Target, bacterial 6-carboxy-5,6,7,8-tetrahydropterin synthase: MPKWIVSKSIEIDASHIVEGYNGPCARLHGHRWRIEASIIVEKLNEIGIGIDFSEIKQKLENLNLDHQHLNDIISPATAESLAKYIFDTLKQQGLNVLKVTVWETPNNKIEYSDD

Starting antibody Fv, numbered sequentially along each chain: VH: QVQLTESGPGLVAPSQSLSITCTVSGFSLTNFAVHWVRQPPGKGLEWLVVILPNGTKHYNSALKSRLSISKDNSKSQVFLKMNSLQTDDTAMYYCARLGYNQYWGQGTTLTVSS VL: DIELTQSPATLSVTPGDSVSLSCRASQSISDLLHWYQQKSHESPRLLIKYASQLLSGIPSRFSGSGSGTDFTLSINSVETEDFGMYFCQQHLNLKKTFGGGTKLEIK

The two are predicted to dock like this:
């Protein structure tokens, strides 16, 4: 069966404690995250679109992660936990999520999938 | 204006179950976690439970066997239930947002008495 | 669950005294500790977040310090409006546990 993977990302500003509780970065940090959802589509509509990029964007924005303290939402407050939280939430909303990707810095990413 | 308002039965007999409702306005339960905290008369604050935007729940370990929490996002309501009430469950019960900004309800008093 | 131990349980002082209230965590919580004031018949009021960040509108006689497991709330020159209960709360994880409280009362 042919499949398409539709991906959309947003950026958020959120704070968290970095690393373990006794680590060298045991201080609250705010930084800019990039979060991306990759959605499996098996059918296209009559104009050749599987899922609108704006729908994915809106669902990511509706997570209300921007300007939040992540330790209030996930535990532990790591990039791995954030990716899983986003994945599980989008899946609960009925999306066929392939994976969620989180960039904690421009060059470092975490991908979560439950295959 | 963010507001949280608790409502409950006031007086309940021992061994019965409690149900308290937190009605919220000014925000969506799909976007913010809501916590329950209680305070026995003349005593300190005791954190009870949280429900997250996606419905995930975390409980005070000492009370987990007696507590449950749920919500109705469309009605902007969070529900706290506690089983097997005893007289030492007598307290003021608060719902709160305890995130970046702090918002507390005014609380509702529960008295457990025969 | 993280336990927070506050001491002393009661502190009796005269207005004008300077005081320090202690909060000790059962494990390191970095600087993720909040301080609340609660006056009779009121909901708790946040004074300090993240160990040392004084909230807007809170008098400058209040200050906080510490990190890891040991934290202190200080009140320089106590005023009559400062009497009441003080609680610490950990903010490291979602189980927002509180200390048992310190009652600040007039001598």
């Amino acid at each position: 069966m042919p499949k398409w993977i539709v991906s959309k990302s947003i950026e958020i500003d959120a704070s968290h404690i970095v690393e373990g509780y006794n680590g060298p970065c045991a201080r609250l940090h705010g930084h800019r995250w990039r979060i991306e959802a990759s959605i499996i589509v098996e059918k296209l509509n009559e104009i050749g679109i599987g899922i609108d990029f704006s729908e994915i964007k809106q669902k990511l924005e509706n997570l209300n992660l921007d300007h939040q303290h992540l330790n209030d939402i996930i535990s532990p407050a790591t990039a791995e936990s954030l990716a899983k939280y986003i994945f599980d939430t989008l899946k609960q909303q009925g999306l066929n999520v392939l994976k969620v990707t989180v960039w904690e810095t421009p060059n470092n990413k975490i991908e979560y999938s439950d295959d | 204006q963010v507001q949280l308002t608790e409502s409950g039965p006031g007086l309940v007999a021992p061994s019965q179950s409690l149900s308290i409702t937190c009605t919220v306005s000014g925000f969506s339960l799909t976007n913010f976690a809501v916590h329950w905290v209680r305070q026995p008369p003349g005593k300190g604050l005791e954190w009870l439970v949280v429900i997250l935007p996606n419905g995930t729940k975390h409980y005070n370990s000492a009370l987990k066997s007696r507590l449950s929490i749920s919500k109705d996002n469309s009605k902007s309501q969070v529900f706290l239930k506690m089983n097997s009430l005893q007289t030492d469950d007598t307290a003021m019960y608060y719902c709160a947002r305890l995130g970046y900004n702090q918002y507390w309800g005014q609380g509702t008093t529960l008295t457990v008495s025969s | 669950d993280i336990e927070l131990t506050q001491s002393p349980a009661t502190l009796s002082v005269t207005p004008g005294d300077s005081v320090s209230l202690s909060c000790r965590a059962s494990q390191s919580i970095s600087d993720l500790l909040h301080w609340y004031q609660q006056k009779s018949h009121e909901s708790p009021r946040l004074l300090i977040k993240y160990a040392s960040q004084l909230l807007s509108g809170i008098p400058s006689r209040f200050s906080g310090s510490g990190s890891g497991t040991d934290f202190t709330l200080s009140i320089n020159s106590v005023e009559t409006e400062d009497f009441g209960m003080y609680f610490c709360q950990q903010h490291l994880n979602l189980k927002k546990t509180f200390g048992g409280g310190t009652k600040l009362e007039i001598k």

All structures and outcomes here are computed predictions, untested by experiment.

## Trial 1: VH N54D, VL L32H and Y50T

VH Asn54, in CDR-H2, rests on the target's helical Tyr85 and Thr89 and hydrogen bonds to Thr89. VL Leu32 (CDR-L1) covers target Ile17 and Leu28, and VL Tyr50 (CDR-L2) also meets Leu28. Following the three swaps, the complex is predicted to be less stable. The variant has no reliable pose. Stripping hydrophobic cover from the target's strands could hurt, though the swaps cannot be judged separately.

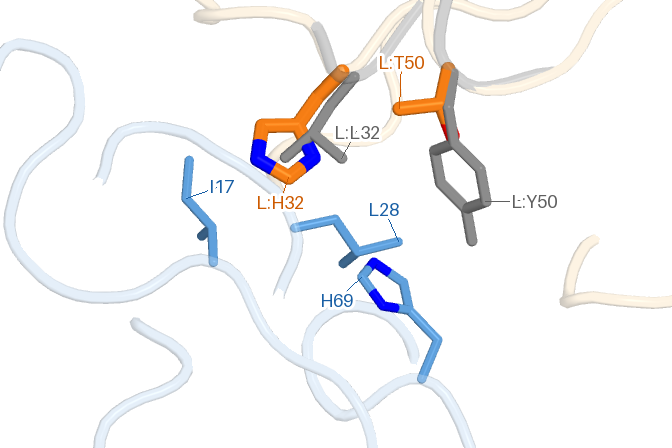
VL L32H and Y50T, overlaid on the earlier pose near target Ile17, Leu28 and His69, with old side chains gray, new ones orange and target residues blue. Here and below, any dashes link polar atoms that lie close in one sampled model; a bond that most other predictions lack is treated as absent in the text.

## Trial 2: VH N31D, VL L32T and N93L

VH Asn31 (CDR-H1) lies against target Asn64, VL Leu32 covers Ile17 and Leu28, and VL Asn93 (CDR-L3) grazes Asn71 and Ser75. From what the model says, these swaps likely diminish binding. Their contacts are uncertain. Threonine may be too short to replace Leu32, but either other swap could be responsible.

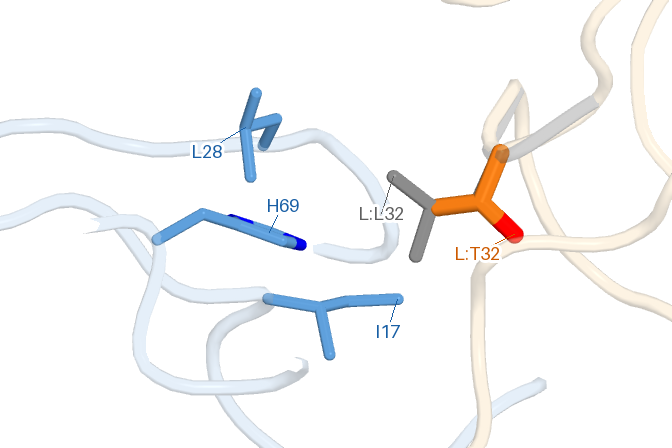
VL L32T, overlaid on the earlier pose near target Ile17, Leu28 and His69.

## Trial 3: VH L98I, VL N93S and L94E

VH Leu98 (CDR-H3) brushes target Asp72 and VL Asn93 grazes Asn71 and Ser75, while VL Leu94 lies along Asp72 through Ser75. The trio, placed in the running best, seems about inconsequential for predicted binding and is not kept.

The pose shifts, and VH Ile98 makes no lasting contact. VL Ser93 hydrogen bonds to target Glu19, VL Glu94 bonds to Asn71, and VH Leu52 and Pro53 reach Ser75. These gains may simply offset the lost Leu94 packing, VH Asn54's contact with Tyr85 and VL Leu92's bond to Asn71.

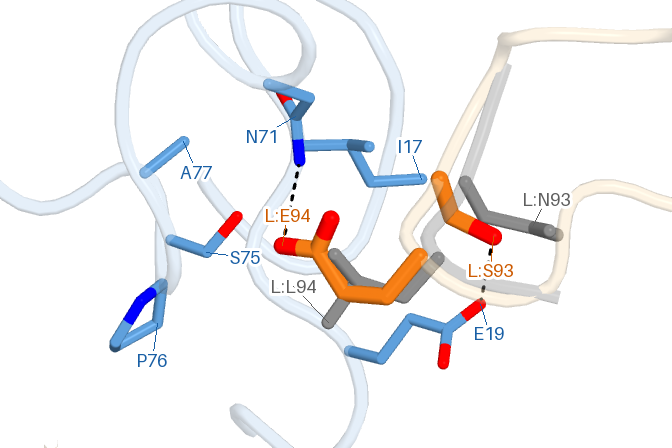
VL L94E and N93S near target Glu19, Asn71 and Ser75, with the old binder overlaid on the new pose.

## Trial 4: VL L92Y

VL Leu92, in CDR-L3, sits against target Ile17 and bonds to Asn71 through its backbone. Following L92Y, the modelled complex is less stable. No dependable pose emerges; in this setting the larger ring may fit poorly beside Ile17.

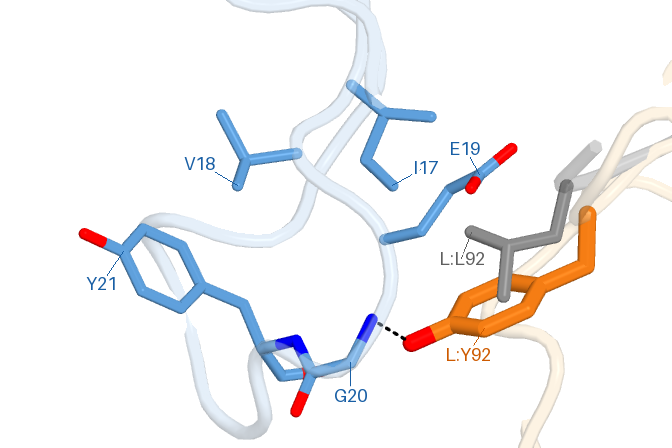
VL L92Y near target Ile17, Val18 and Glu19.

## Trial 5: VL S30G

VL Ser30, in CDR-L1, skims target Ile17, Ala26 and Arg27. The model suggests that S30G likely diminishes binding. The pose becomes uncertain. Such light contacts explain little, though glycine may loosen the loop.

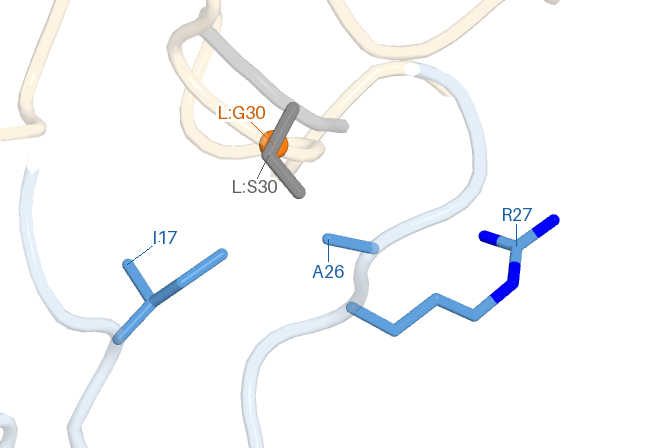
VL S30G near target Ile17, Ala26 and Arg27.

## Trial 6: VH N54Y

VH Asn54 contacts target Tyr85 and hydrogen bonds to Thr89. Placed in the running best, N54Y seems unfavorable to predicted binding. The model cannot place the variant with confidence. A long aromatic side chain probably cannot reproduce the compact amide's bond to this helix.

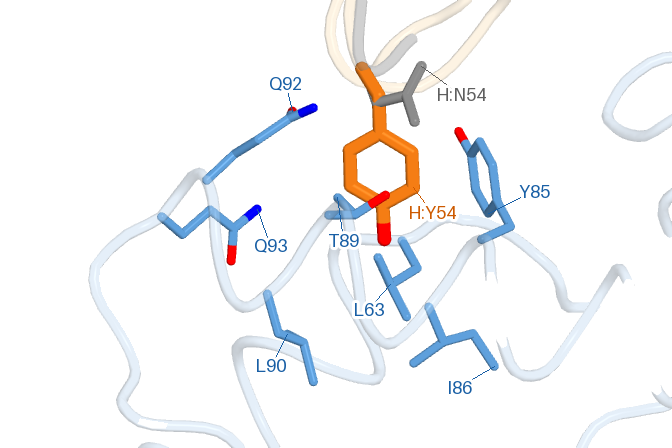
VH N54Y, overlaid on the earlier pose near target Tyr85, Thr89 and Gln92.

## Trial 7: VH Y100R, VL N93A and L94I

VH Tyr100, in CDR-H3, makes a backbone hydrogen bond to target Asp72. VL Asn93 lightly meets Asn71 and Ser75, and VL Leu94 lines Asp72 through Ser75. Following these swaps, the complex is expected to be less stable. Its pose is unresolved, and no single swap can be blamed. Arginine could in principle keep a backbone bond, so the old contacts give no clear explanation.

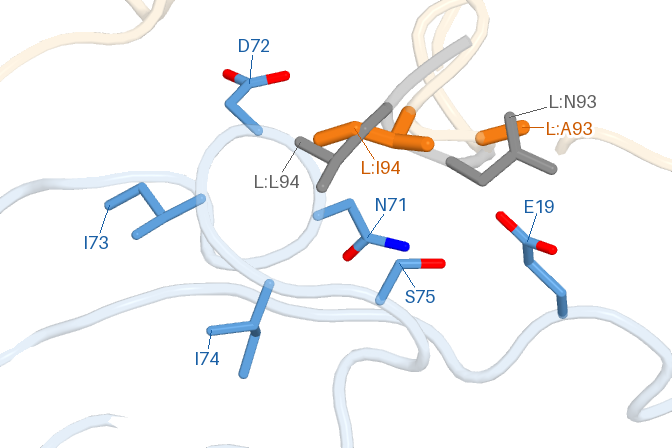
VL L94I and N93A near target Asn71, Asp72, Ile73, Ile74 and Ser75.

## Trial 8: VH L52I

VH Leu52, in CDR-H2, only just reaches target Ile73. From what the model says, L52I likely weakens binding. No trustworthy pose results. Isoleucine is equally hydrophobic but branches closer to the backbone, so shape may matter here.

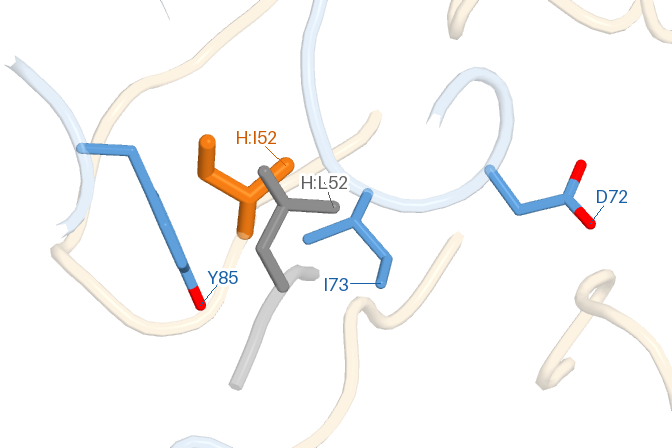
VH L52I near target Asp72, Ile73 and Tyr85.

## Trial 9: VH A33Y

VH Ala33, in CDR-H1, has no consistent contact with the target. It seems that A33Y is unfavorable to binding in the prediction. The pose is poorly defined, perhaps because a ring needs more room than the methyl group leaves.

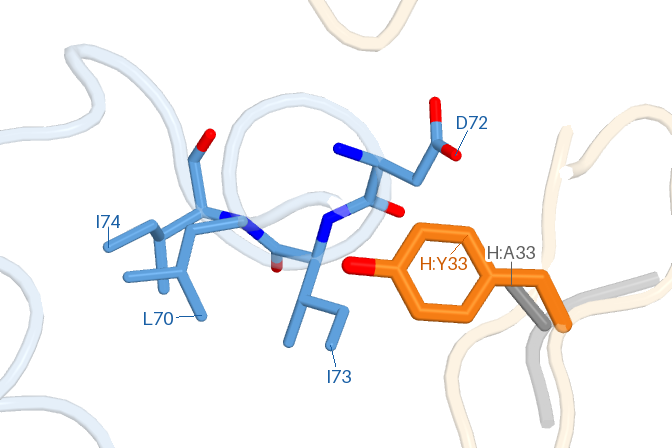
VH A33Y, overlaid on the earlier pose near target Leu70, Asp72, Ile73 and Ile74.

## Trial 10: VH N31P

VH Asn31 leans on Asn64 in a target loop. Following N31P, the computed complex is less stable. The new contacts cannot be read reliably. Proline restricts the backbone and donates no hydrogen bond, which may suit this polar loop poorly.

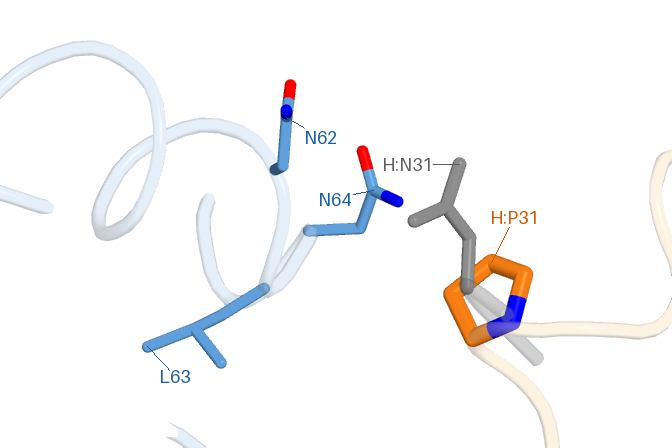
VH N31P near target Asn62, Leu63 and Asn64.

## Trial 11: VH G99N

VH Gly99, in CDR-H3, passes close to target Asp72. According to the model, G99N likely diminishes binding. The variant finds no convincing pose. A side chain could crowd Asp72 or disturb the neighboring backbone bond from VH Tyr100.

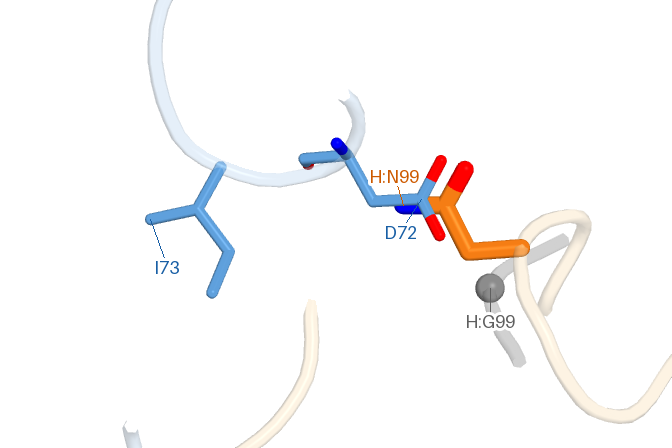
VH G99N, overlaid on the earlier pose near target Asp72 and Ile73.

## Trial 12: VH N31R, VL S30D and L92Y

VH Asn31 rests on target Asn64, VL Ser30 skims Ile17, Ala26 and Arg27, and VL Leu92 contacts Ile17 and Asn71. Placed in the running best, these swaps seem favorable to predicted binding, and all are carried forward.

The pose shifts. VH Arg31 still lies against target Asn64, now hydrogen bonds to the backbone of Asn64 and Asp66, and bonds to Gln68 through its own backbone. VH Thr30 gains a bond to Asn64, Pro53 meets Ile73, and Asn54 adds a backbone bond to Tyr85.

On the other chain, VL Tyr92 only brushes target Ser75, and Asp30 sits near the like-charged Glu19. VL Leu32 leaves Leu28, and Lys96 loses its salt bridge to Asp72. Arginine's long reach and hydrogen bond donors make it the plausible driver, especially as L92Y alone fared worse, but no variant isolates it.

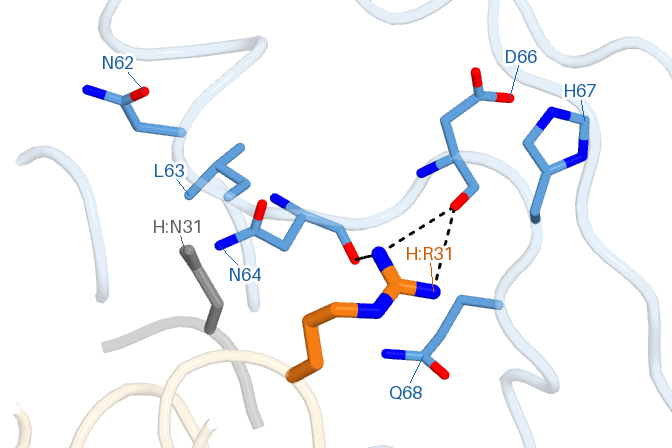
VH N31R near target Asn64, Asp66, His67 and Gln68.

## Trial 13: VL D30K

VL Asp30 places a negative charge close to target Glu19. Following D30K, the complex is predicted to be more stable, and this becomes the running best. Lys30 makes only glancing contact with Glu19, so the benefit probably comes from ending the repulsion and offering a complementary charge.

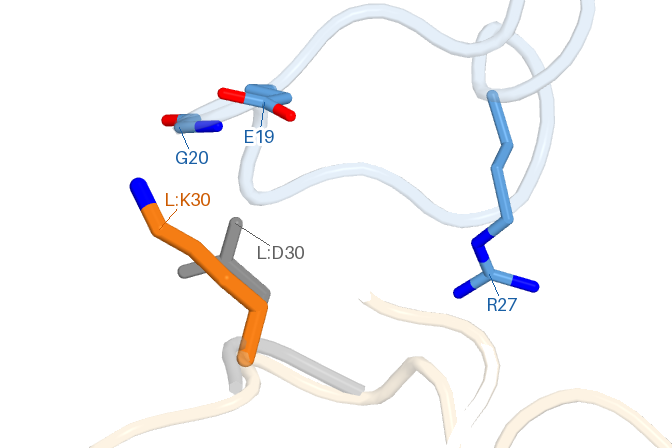
VL D30K near target Glu19, Gly20 and Arg27.

## Trial 14: VH R31Y, F32I and N54P

In the running best, VH Arg31 bonds to the target backbone at Asn64, Asp66 and His67, and also to Gln68. VH Phe32 grazes Gln68, and VH Asn54 bonds to Tyr85 and Thr89. From what the model says, the swaps likely diminish binding greatly. No reliable pose remains. Disrupting both polar anchors at once is a reasonable explanation, though each swap's share is unknown.

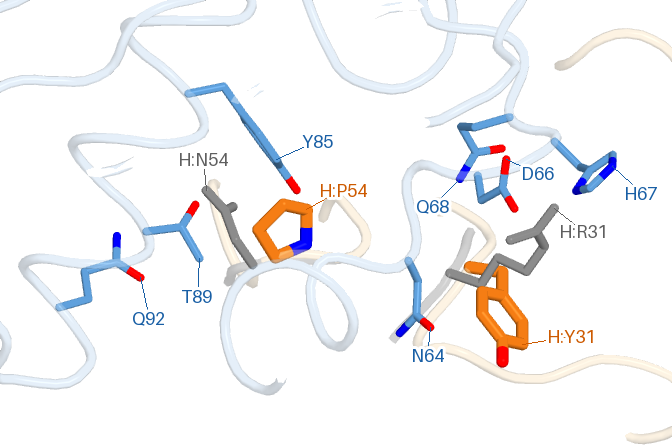
VH R31Y and N54P, overlaid on the earlier pose near target Asn64, Asp66, His67, Gln68, Tyr85 and Thr89.

## Trial 15: VL K96D

VL Lys96, in CDR-L3, has only marginal contact with target Asn71 since the pose shifted. Placed in the running best, K96D seems favorable to predicted binding and is kept.

Asp96 makes no steady contact itself. Elsewhere, VL Lys30 settles against target Glu19, Tyr50 hydrogen bonds to His69, and His91 bonds to Asp72. The effect appears indirect: removing a long lysine that had lost its partner may let VL seat better.

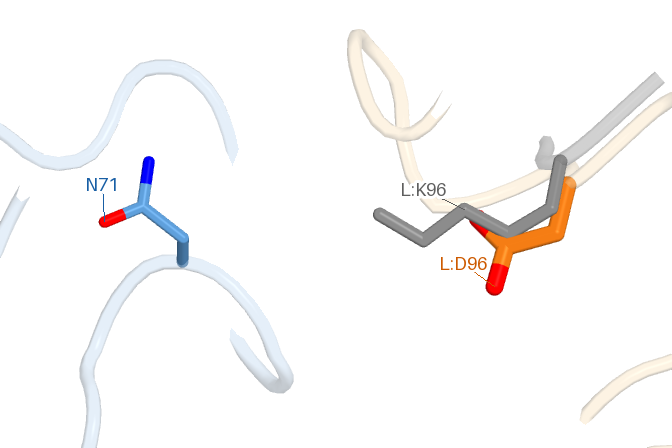
VL K96D near target Asn71.

## Trial 16: VH L52Y

VH Leu52 lightly touches target Asp72 and Ile73. Following L52Y, the modelled complex is much less stable. The pose is undetermined. As with isoleucine, a departure from leucine's shape may be the problem, here compounded by bulk.

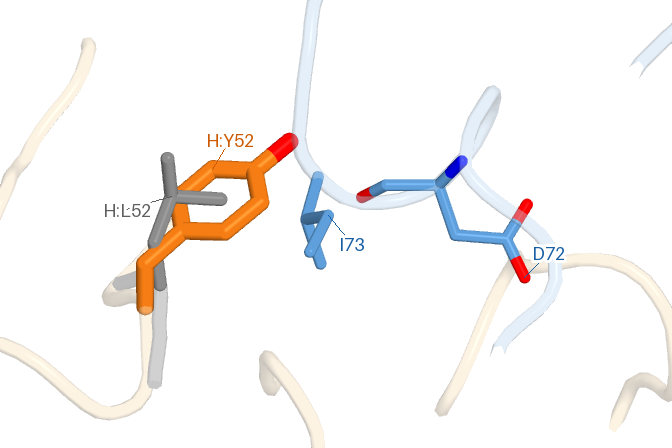
VH L52Y, overlaid on the earlier pose near target Asp72 and Ile73.

## Trial 17: VH L52R

VH Leu52 again starts with slight contact to target Asp72 and Ile73. The model indicates that L52R likely diminishes binding by a large margin.

Arg52 bonds to the backbone of target Ile73 and lies against Ile74 and Tyr85. VH Arg31 gains packing with Gln68, and Phe32 and Ala33 reach Asp72. However, VH Thr30 loses its bonds to Asn64, and Arg31 loses its bond to His67. Accommodating arginine appears to pull CDR-H1 off its anchor, at a cost the new contacts do not repay.

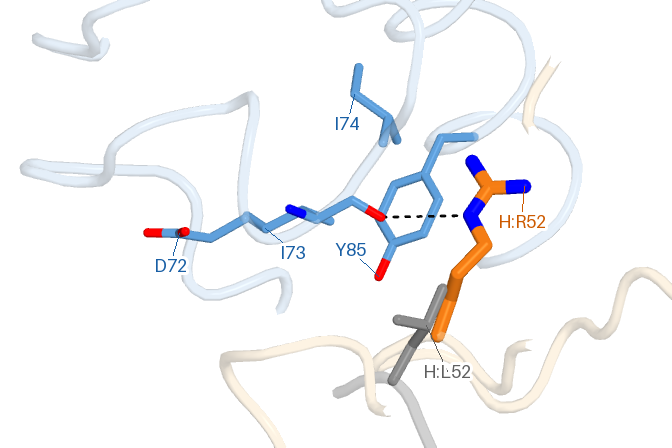
VH L52R near target Asp72, Ile73, Ile74 and Tyr85.

## The resulting design

The overall best comes from trial 15 and carries VH N31R with VL S30K, L92Y and K96D. Its predicted binding is far better than the start's, with moderate confidence in the interface.

Final sequence: VH: QVQLTESGPGLVAPSQSLSITCTVSGFSLTRFAVHWVRQPPGKGLEWLVVILPNGTKHYNSALKSRLSISKDNSKSQVFLKMNSLQTDDTAMYYCARLGYNQYWGQGTTLTVSS VL: DIELTQSPATLSVTPGDSVSLSCRASQSIKDLLHWYQQKSHESPRLLIKYASQLLSGIPSRFSGSGSGTDFTLSINSVETEDFGMYFCQQHYNLKDTFGGGTKLEIK

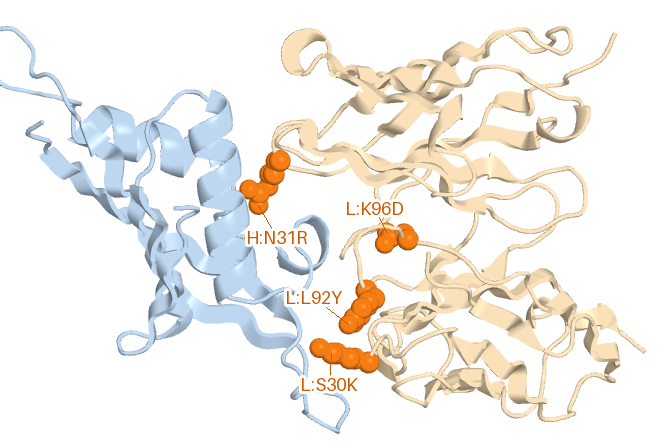
The whole final complex, with the target pale blue, the binder pale orange and side chains that differ from the start as orange spheres.

## What the target wants

The predictions favor hydrogen bond donors facing the target loop from Asn64 to Gln68, supplied by VH Thr30 and a long arginine at VH 31. They favor compact VH Asn54 against target Tyr85 and Thr89, and a positive charge at VL 30, where lysine forms a salt bridge with Glu19 in the final model. Target Asp72 takes hydrogen bonds from VL His91 and the VH Tyr100 backbone, and aspartate does better at VL 96 than the unpaired lysine.

Hydrophobic and aromatic side chains supply the rest, although these positions were not tested singly. VL Leu32 and Tyr50 cover target Ile17, with Tyr50 also bonding to His69. VH Tyr100 covers Leu28 and His69, VH Pro53 meets Ile73, and VL Leu94 lines Ile73 through Ser75.

The predictions disfavor an acid near target Glu19, glycine at VL 30, proline at VH 31, and tyrosine at VH 33 or 54. VL Tyr92 is supported only in combination with other swaps. Light contact does not make a position free to change: VH Gly99 and Leu52 outperform every replacement tried, and new contacts that cost the CDR-H1 anchor look like a poor trade.